# Mutations at the interface between a minibinder and an archaeal tyrosine phosphatase

The target is a protein tyrosine phosphatase from a Methanomicrobia archaeon: MVIWIDEKLAVTPMPSDAELEDLAGCFKAVAVLVETGELEYDLQAWARFGVKVKHLPIPDFGTPSLAELRELADWITTETVNGSAVLVHCYAGIGRSGMVAAAYLVAKGCAVNAAIEHVKGRVHYALEHPEQVELVRQLARI

The starting design is a helical minibinder of 69 residues: NLEEKFMRLIEKLMYYIYKAKNKEEIEENFKRIEEIRKKLKELDEEARKKFAKMLEDLEEMLKEQLKNQ

Computed backbone of the complex, before any changes:
């Protein structure tokens, strides 16, 4: 199940090994947000399908630093401007992925309240953790 | 805290809902909803209403999935 945030960014639950080839048909870059111990597929398999990987491990129900979130949002923006669709996944594609999706929209110039509401409208139960919401608001102020 | 525990249960349930490919897997998700519903009494009144509504909405999603099988 892939949920499109805009024309270039989608979020998804953690894929299985069997799903990677089909996903690589649509996405040439992936942001992986789970900690290494949460992985249920071979992370290195993306490279075999020509997909770039950015691995930013975030504790479940946690946040990265502001600098890490900014860096990831900028990386996603760069990959989408180059014409690639970008995939983001955590475990369920909701909490950590929703925070990153909102950060991406803010980095593109979306007003922060509009970014949050857009992601909540696309991803059921996204942005329910106040610390994640506050980090996205902090990003919008820099 | 207990609300974070229940949000983890909801996210895990959503993972299984998104991955279900057939009628049997969809029916397993109804069982997962009922197991979470049994635990709602652990929450205070306000949180209980919130999570009960989430489970009702997810149950409706499962009913729609079954119609498409």
């Amino acid at each position: 199940m892939v949920i499109w945030i805009d024309e270039k960014l989608a979020v998804t639950p953690m894929p299985s090994d069997a799903e990677l080839e089909d996903l690589a048909g649509c996405f040439k870059a992936v942001a992986v947000l789970v900690e290494t111990g949460e992985l249920e597929y071979d992370l290195q398999a993306w490279a075999r399908f020509g997909v770039k990987v950015k691995h930013l491990p975030i504790p479940d129900f946690g946040t990265p630093s502001l600098a890490e979130l900014r860096e990831l949002a900028d990386w996603i923006t760069t990959e989408t401007v180059n014409g690639s669709a970008v995939l983001v996944h955590c475990y369920a594609g909701i909490g950590r992925s929703g925070m990153v999706a909102a950060a991406y929209l803010v980095a593109k110039g979306c007003a922060v309240n509009a970014a949050i509401e857009h992601v909540k409208g696309r991803v059921h139960y996204a942005l329910e953790h106040p610390e994640q919401v506050e980090l996205v608001r902090q990003l919008a102020r820099i | 805290n207990l609300e974070e525990k229940f949000m983890r249960l909801i996210e895990k349930l959503m993972y299984y809902i998104y991955k279900a490919k057939n009628k049997e897997e969809i029916e397993e998700n109804f069982k997962r909803i009922e197991e979470i519903r049994k635990k709602l009494k652990e929450l205070d009144e306000e949180a209980r209403k919130k999570f009960a509504k989430m489970l009702e909405d997810l149950e409706e999603m499962l009913k729609e999935q079954l119609k498409n099988q």

The site consists mostly of target loops, which present the nonpolar or aromatic P13, F61, Y91, A92, I94 and Y125, with the acidic E19, D60 and E128 nearby. The binder meets it with helices 1 and 3. Each design is made from the best so far, called the incumbent, and compared with it. All structures and all gains or losses in binding are computed predictions, unverified by experiment.

## M to I at position 7, M to F at position 14

Together, these helix 1 mutations are predicted to impair binding severely. In the starting design, binder M7 lies against target F61 and E128, and binder M14 against target I94 and Y125. No reliable bound arrangement emerges for the mutant. Branched or rigid side chains may fit less readily than flexible methionine, but the two effects cannot be separated.

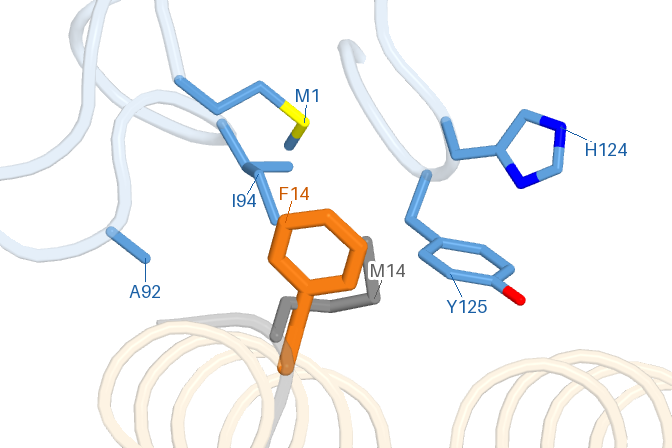
M to F at position 14, with the old side chain gray, the new one orange, and target residues including I94 and Y125 blue. Here and below, any dashes link polar atoms that lie close in one sampled model; the text follows the consensus of the predictions, so the two can differ.

## Y to F at position 15

This mutation leaves predicted affinity about the same. Binder F15 meets target P13, Y91 and A92 just as the tyrosine does, suggesting that the hydroxyl adds little. The incumbent keeps Y15.

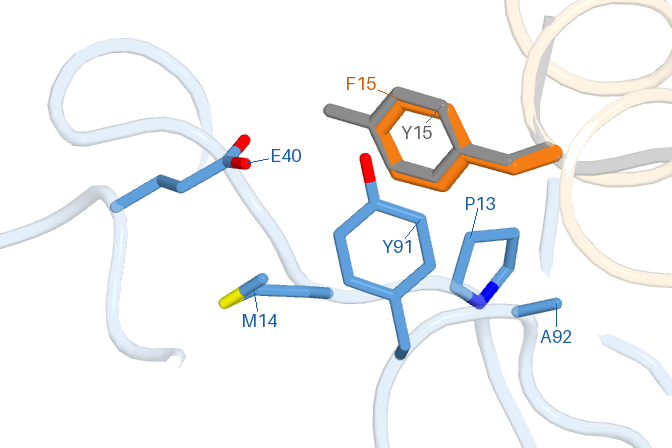
Y to F at position 15, beside target P13, Y91 and A92.

## E to V at position 4, M to Q at position 14, L to V at position 58

This design scores far below the incumbent and cannot be placed confidently on the target. Binder E4 originally only grazes target F61 and H129, whereas binder M14 and L58 both rest on target Y125. A polar glutamine and a shorter valine plausibly weaken the nonpolar surroundings of that ring.

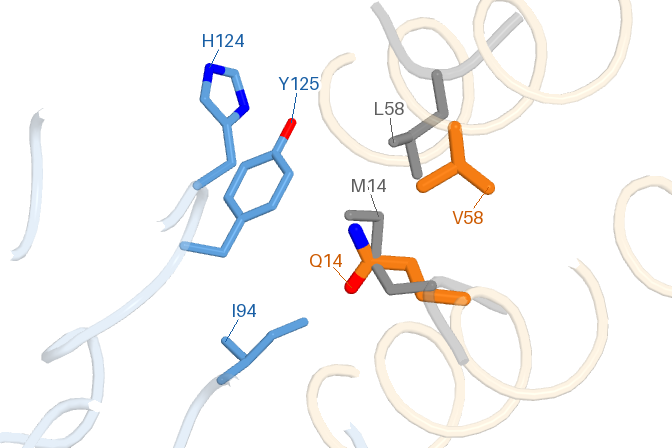
M to Q at position 14 and L to V at position 58, near target I94, H124 and Y125.

## R to M at position 8, Y to L at position 15

Predicted affinity is far lower with this pair, and the binding geometry is uncertain. Binder R8 forms a salt bridge with target D60 and leans on target F61. Methionine cannot supply that charge, while leucine lacks the flat ring that binder Y15 lays against target P13, Y91 and A92. Either loss could matter.

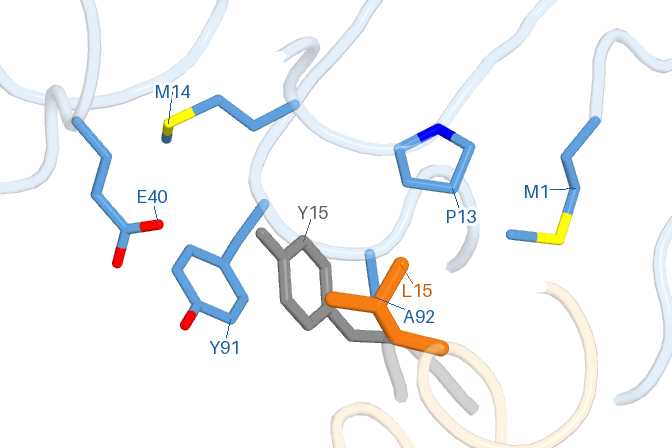
Y to L at position 15, beside target P13, Y91 and A92.

## R to M at position 8, Y to I at position 15

This combination is predicted to destabilize the complex greatly, again leaving no dependable model of the contacts. The charge facing target D60 and the ring facing target P13 are both removed, and the different branching of isoleucine offers no rescue.

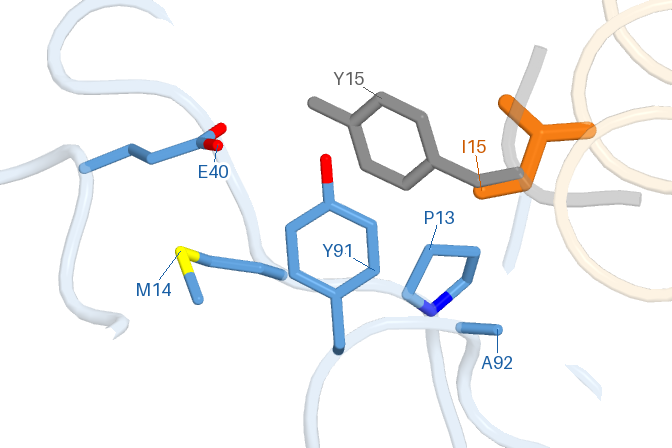
Y to I at position 15, beside target P13, Y91 and A92.

## Y to I at position 15

Alone, this mutation also scores far below the incumbent. Binder I15 still reaches target Y91 and A92 but loses P13. The disturbance spreads along helix 1: binder M7 leaves target E128, binder E11 shifts from target I94 to A92, and binder K19 loses its hydrogen bond to the backbone of target M14. Since phenylalanine is tolerated, an aromatic ring here appears to help seat the whole helix.

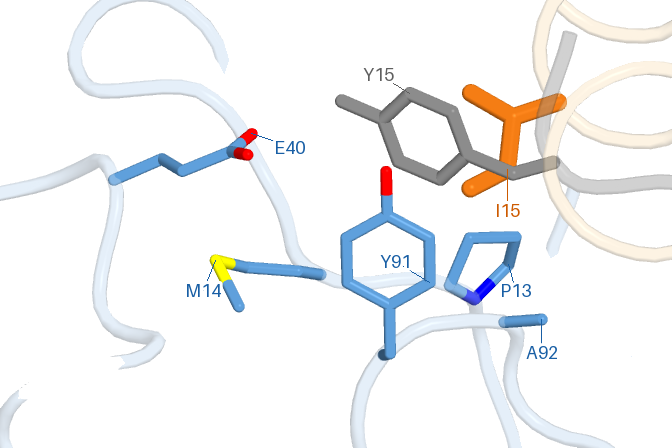
Y to I at position 15, with target P13, M14, Y91 and A92.

## L to I at position 58

This helix 3 mutation is predicted to improve binding, and I58 is carried forward. Both isomers lie against target Y125, so the contacts do not explain the gain, although a subtly better fit is possible.

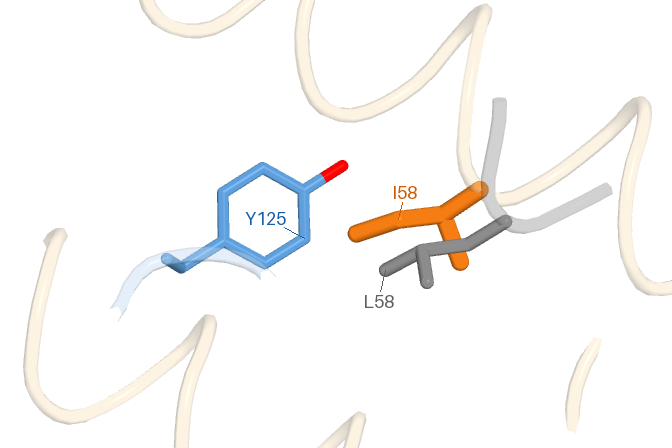
L to I at position 58, next to target Y125.

## K to L at position 19, M to Y at position 54

The design scores far below the new incumbent and has no credible bound position. Leucine can make neither the salt bridge from binder K19 to target E19 nor its hydrogen bond to the backbone of target M14. Tyrosine also adds bulk where binder M54 meets target Y125, so the cause remains ambiguous.

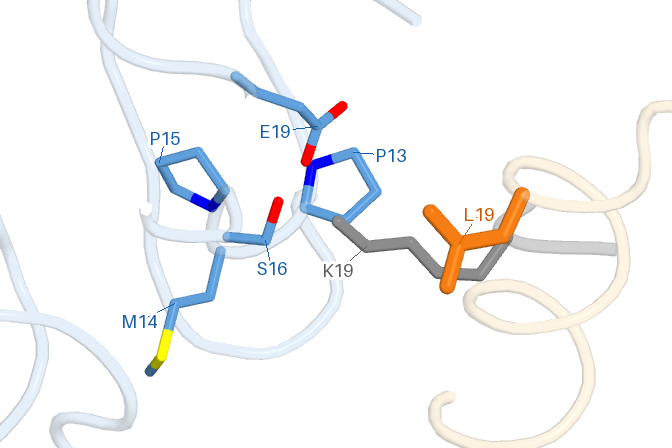
K to L at position 19, near target P13, M14 and E19.

## E to I at position 11, Y to N at position 15

These mutations are predicted to impair binding greatly, and the new contacts cannot be assigned. Replacing binder E11 should relieve repulsion from target D60. Any such benefit is probably outweighed by putting a small polar amide in place of the ring at binder position 15.

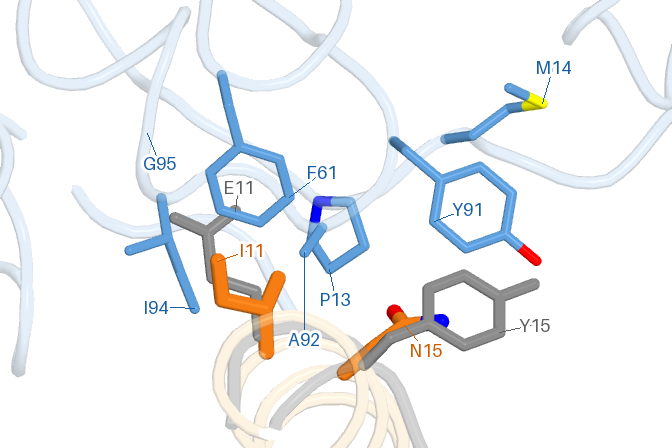
E to I at position 11 and Y to N at position 15, among target P13, F61, Y91 and I94.

## M to W at position 7, E to Y at position 11, M to A at position 54

Predicted affinity is higher, and all three mutations enter the incumbent. Binder W7 retains the contacts with target F61 and E128 and extends to Y125. Binder Y11 removes the negative charge near target D60, keeps target F61 and I94, adds G95 and Y125, and hydrogen bonds to the Y125 backbone.

Binder A54 still touches target Y125 and hydrogen bonds to it through its own backbone. The new rings plausibly fill the space between target F61 and Y125 while alanine makes room, but no single mutation can be credited.

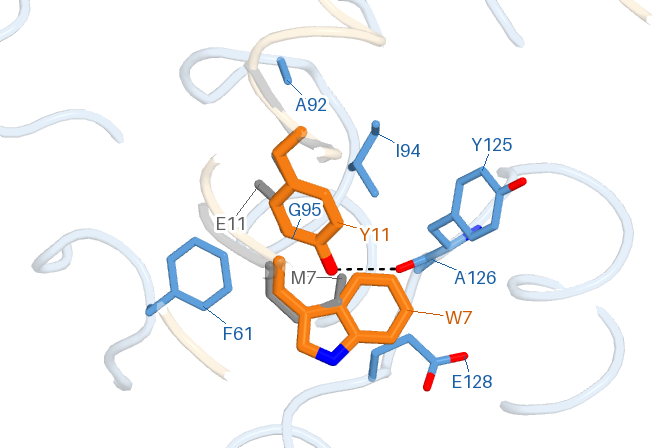
M to W at position 7 and E to Y at position 11, among target F61, I94, G95, Y125 and E128.

## W to H at position 7, Y to L at position 11, Y to N at position 15

This design is predicted to destabilize the complex severely and yields no trustworthy placement. The three large binder rings it replaces span the site from target P13 to E128, a surface that smaller or more polar side chains probably cannot cover.

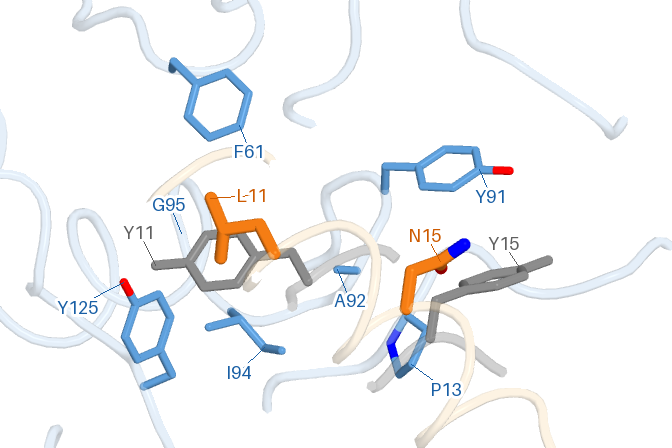
Y to L at position 11 and Y to N at position 15, among target P13, F61, Y91 and Y125.

## E to D at position 4, M to T at position 14

Predicted affinity is far lower with these shorter side chains. Binder D4 trades contact with target F61 for a hydrogen bond to H129, and binder T14 keeps target I94 but loses Y125. Binder Y18 and K19 also lose their close contacts with target I94 and P13, respectively. Threonine's short reach and weak helix preference offer a likely, though unisolated, explanation.

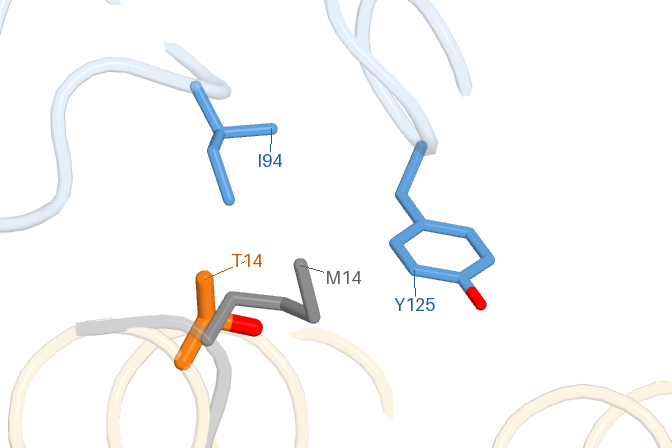
M to T at position 14, beside target I94 and Y125.

## K to M at position 12, A to Y at position 54

The pair scores about level with the incumbent and is not retained. Binder M12 settles against target Y91, which the lysine only brushes, while binder Y54 contacts target Y125 without the backbone hydrogen bond. These changes may be small or may cancel. Tolerance of Y54 hints that losing binder K19 drove the earlier drop, although the surrounding residues now differ.

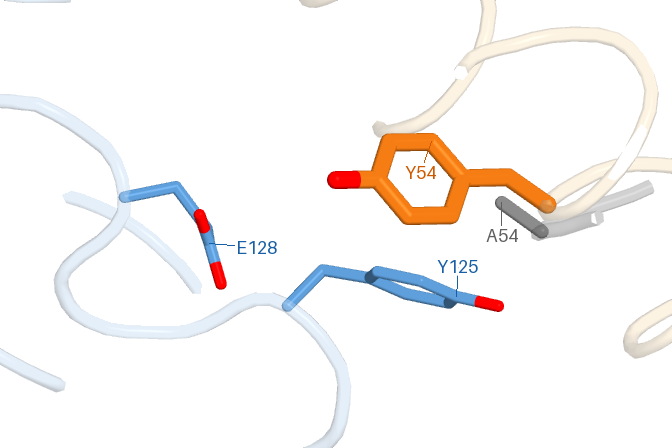
A to Y at position 54, near target Y125 and E128.

## E to M at position 4, D to E at position 57

These mutations are predicted to stabilize the complex, and both are carried forward. Binder M4 lies against target H129 as well as F61, which the glutamate already contacts. Binder E57, one methylene longer than aspartate, turns a marginal approach to target Y125 into a hydrogen bond. Either or both could account for the gain.

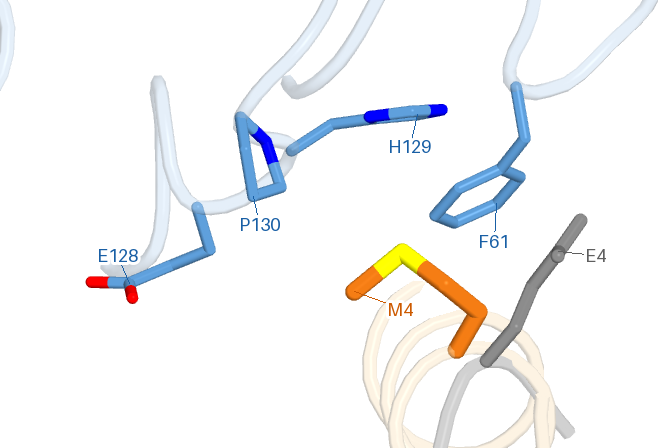
E to M at position 4, beside target F61 and H129.

## R to V at position 8, Y to A at position 11, M to F at position 14

This design scores far below the incumbent. Binder V8 touches target D60 in addition to F61, and binder F14 keeps target I94 and Y125. Binder A11, however, merely skims target A92 and I94, giving up the tyrosine's broad contact and hydrogen bond. Binder W7, Y18 and M61 also lose target F61, I94 and H124, respectively. A central gap at position 11 is a plausible cause, perhaps compounded by the bulk of F14.

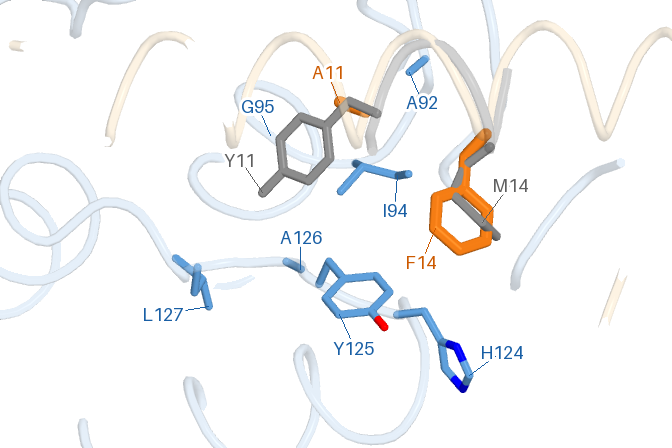
Y to A at position 11 and M to F at position 14, among target A92, I94, G95 and Y125.

## W to N at position 7, A to L at position 54

The pair is predicted to impair binding severely, with no well-defined complex. Asparagine is unlikely to span target F61, Y125 and E128 as binder W7 does. Because position 54 accommodates larger residues in other designs, the lost tryptophan is the likelier cause, though a poor fit of leucine against target Y125 is not excluded.

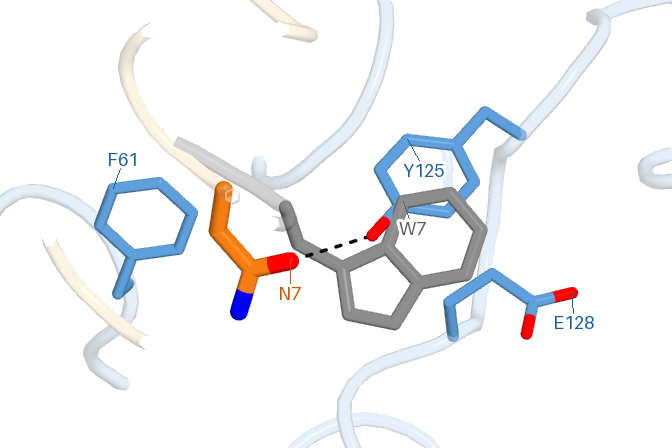
W to N at position 7, among target F61, Y125 and E128.

## R to H at position 8, K to E at position 12, Y to T at position 18

Predicted affinity is lower for this design. Binder H8 keeps target F61 and gains a hydrogen bond to D60. Binder E12 lets go of target Y91, to which K12 hydrogen bonds in the incumbent, and binder T18 keeps target P13 but loses M1 and I94. Binder M61 also leaves target H124. These losses apparently outweigh the new bond.

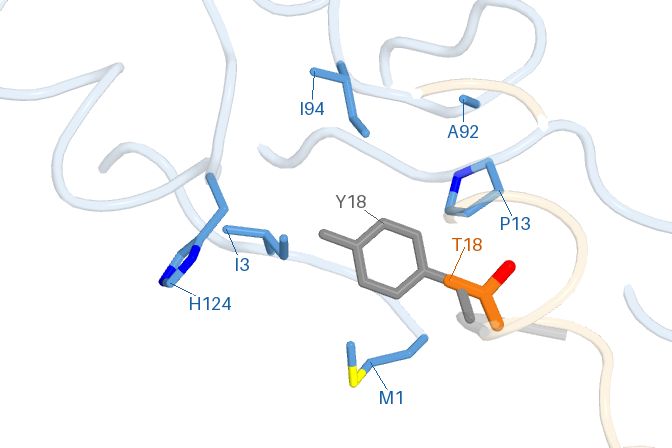
Y to T at position 18, near target M1, P13 and I94.

## Y to F at position 15, Y to H at position 16

Predicted binding is essentially unchanged, and the incumbent stands. Binder F15 preserves the contacts with target P13, Y91 and A92 but lacks the hydrogen bond that Y15 now makes to target E40, which therefore seems dispensable. Neither residue at binder position 16 engages the target consistently.

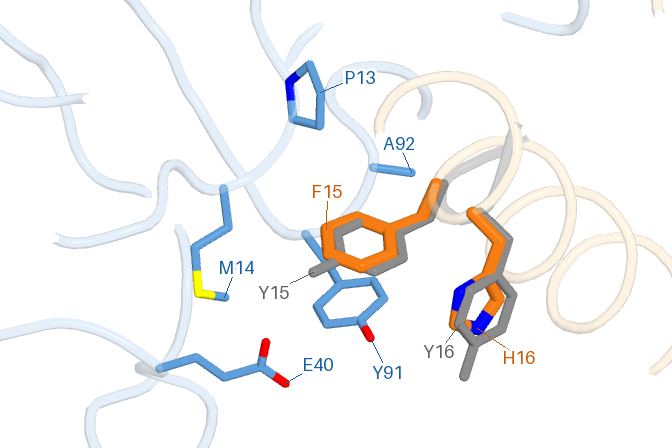
Y to F at position 15 and Y to H at position 16, with target P13, E40, Y91 and A92.

## Y to F at position 15, Y to H at position 16, K to A at position 38

This design also scores about level with the incumbent and is not adopted. Binder F15 and H16 behave as before. Position 38, on binder helix 2, makes no lasting target contact as lysine or alanine, consistent with the neutral result.

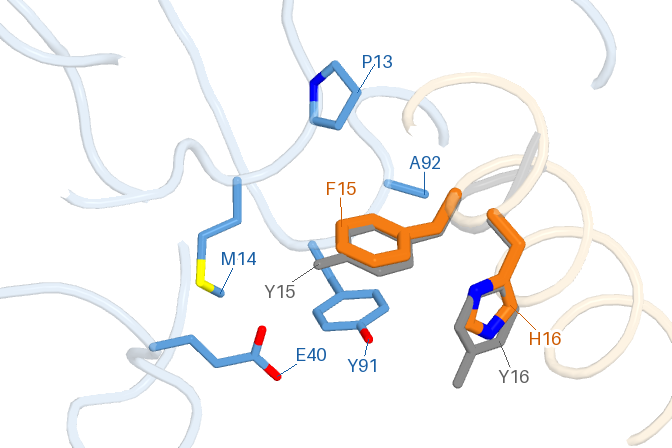
Y to F at position 15 and Y to H at position 16, shown with target P13, M14, E40 and Y91.

## The final design and what the target favors

The best design combines E to M at position 4, M to W at position 7, E to Y at position 11, M to A at position 54, D to E at position 57 and L to I at position 58. It scores far above the starting design, and its interface is predicted with confidence.

Its sequence is: NLEMKFWRLIYKLMYYIYKAKNKEEIEENFKRIEEIRKKLKELDEEARKKFAKALEEIEEMLKEQLKNQ

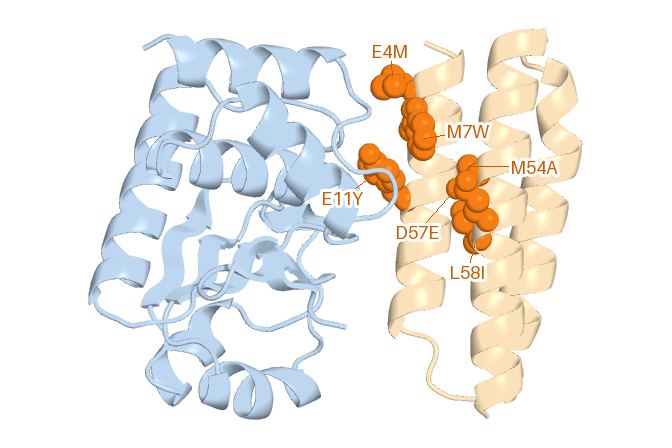
The final complex, with the target pale blue, the binder pale orange, and side chains that differ from the start as orange spheres.

The predictions favor an aromatic face on binder helix 1. W7 and Y11 span target F61 and Y125, a tyrosine or phenylalanine at position 15 covers target P13, Y91 and A92, and binder Y18 reaches target M1, P13 and I94. Flexible methionines suit position 14, against target I94 and Y125, and position 4, against target F61 and H129. Binder helix 3 completes the enclosure of target Y125 with A54, the nonpolar I58 and the hydrogen-bonding E57. Binder K12 and K19 add polar links to target Y91 and E19, respectively.

The predictions disfavor losing the ring at binder position 15, the most direct of these lessons. With less certainty, because the mutations come in groups, they also argue against shrinking the aromatics at positions 7, 11 and 18, replacing binder M14 or K19, and leaving an acid at position 11 beside target D60.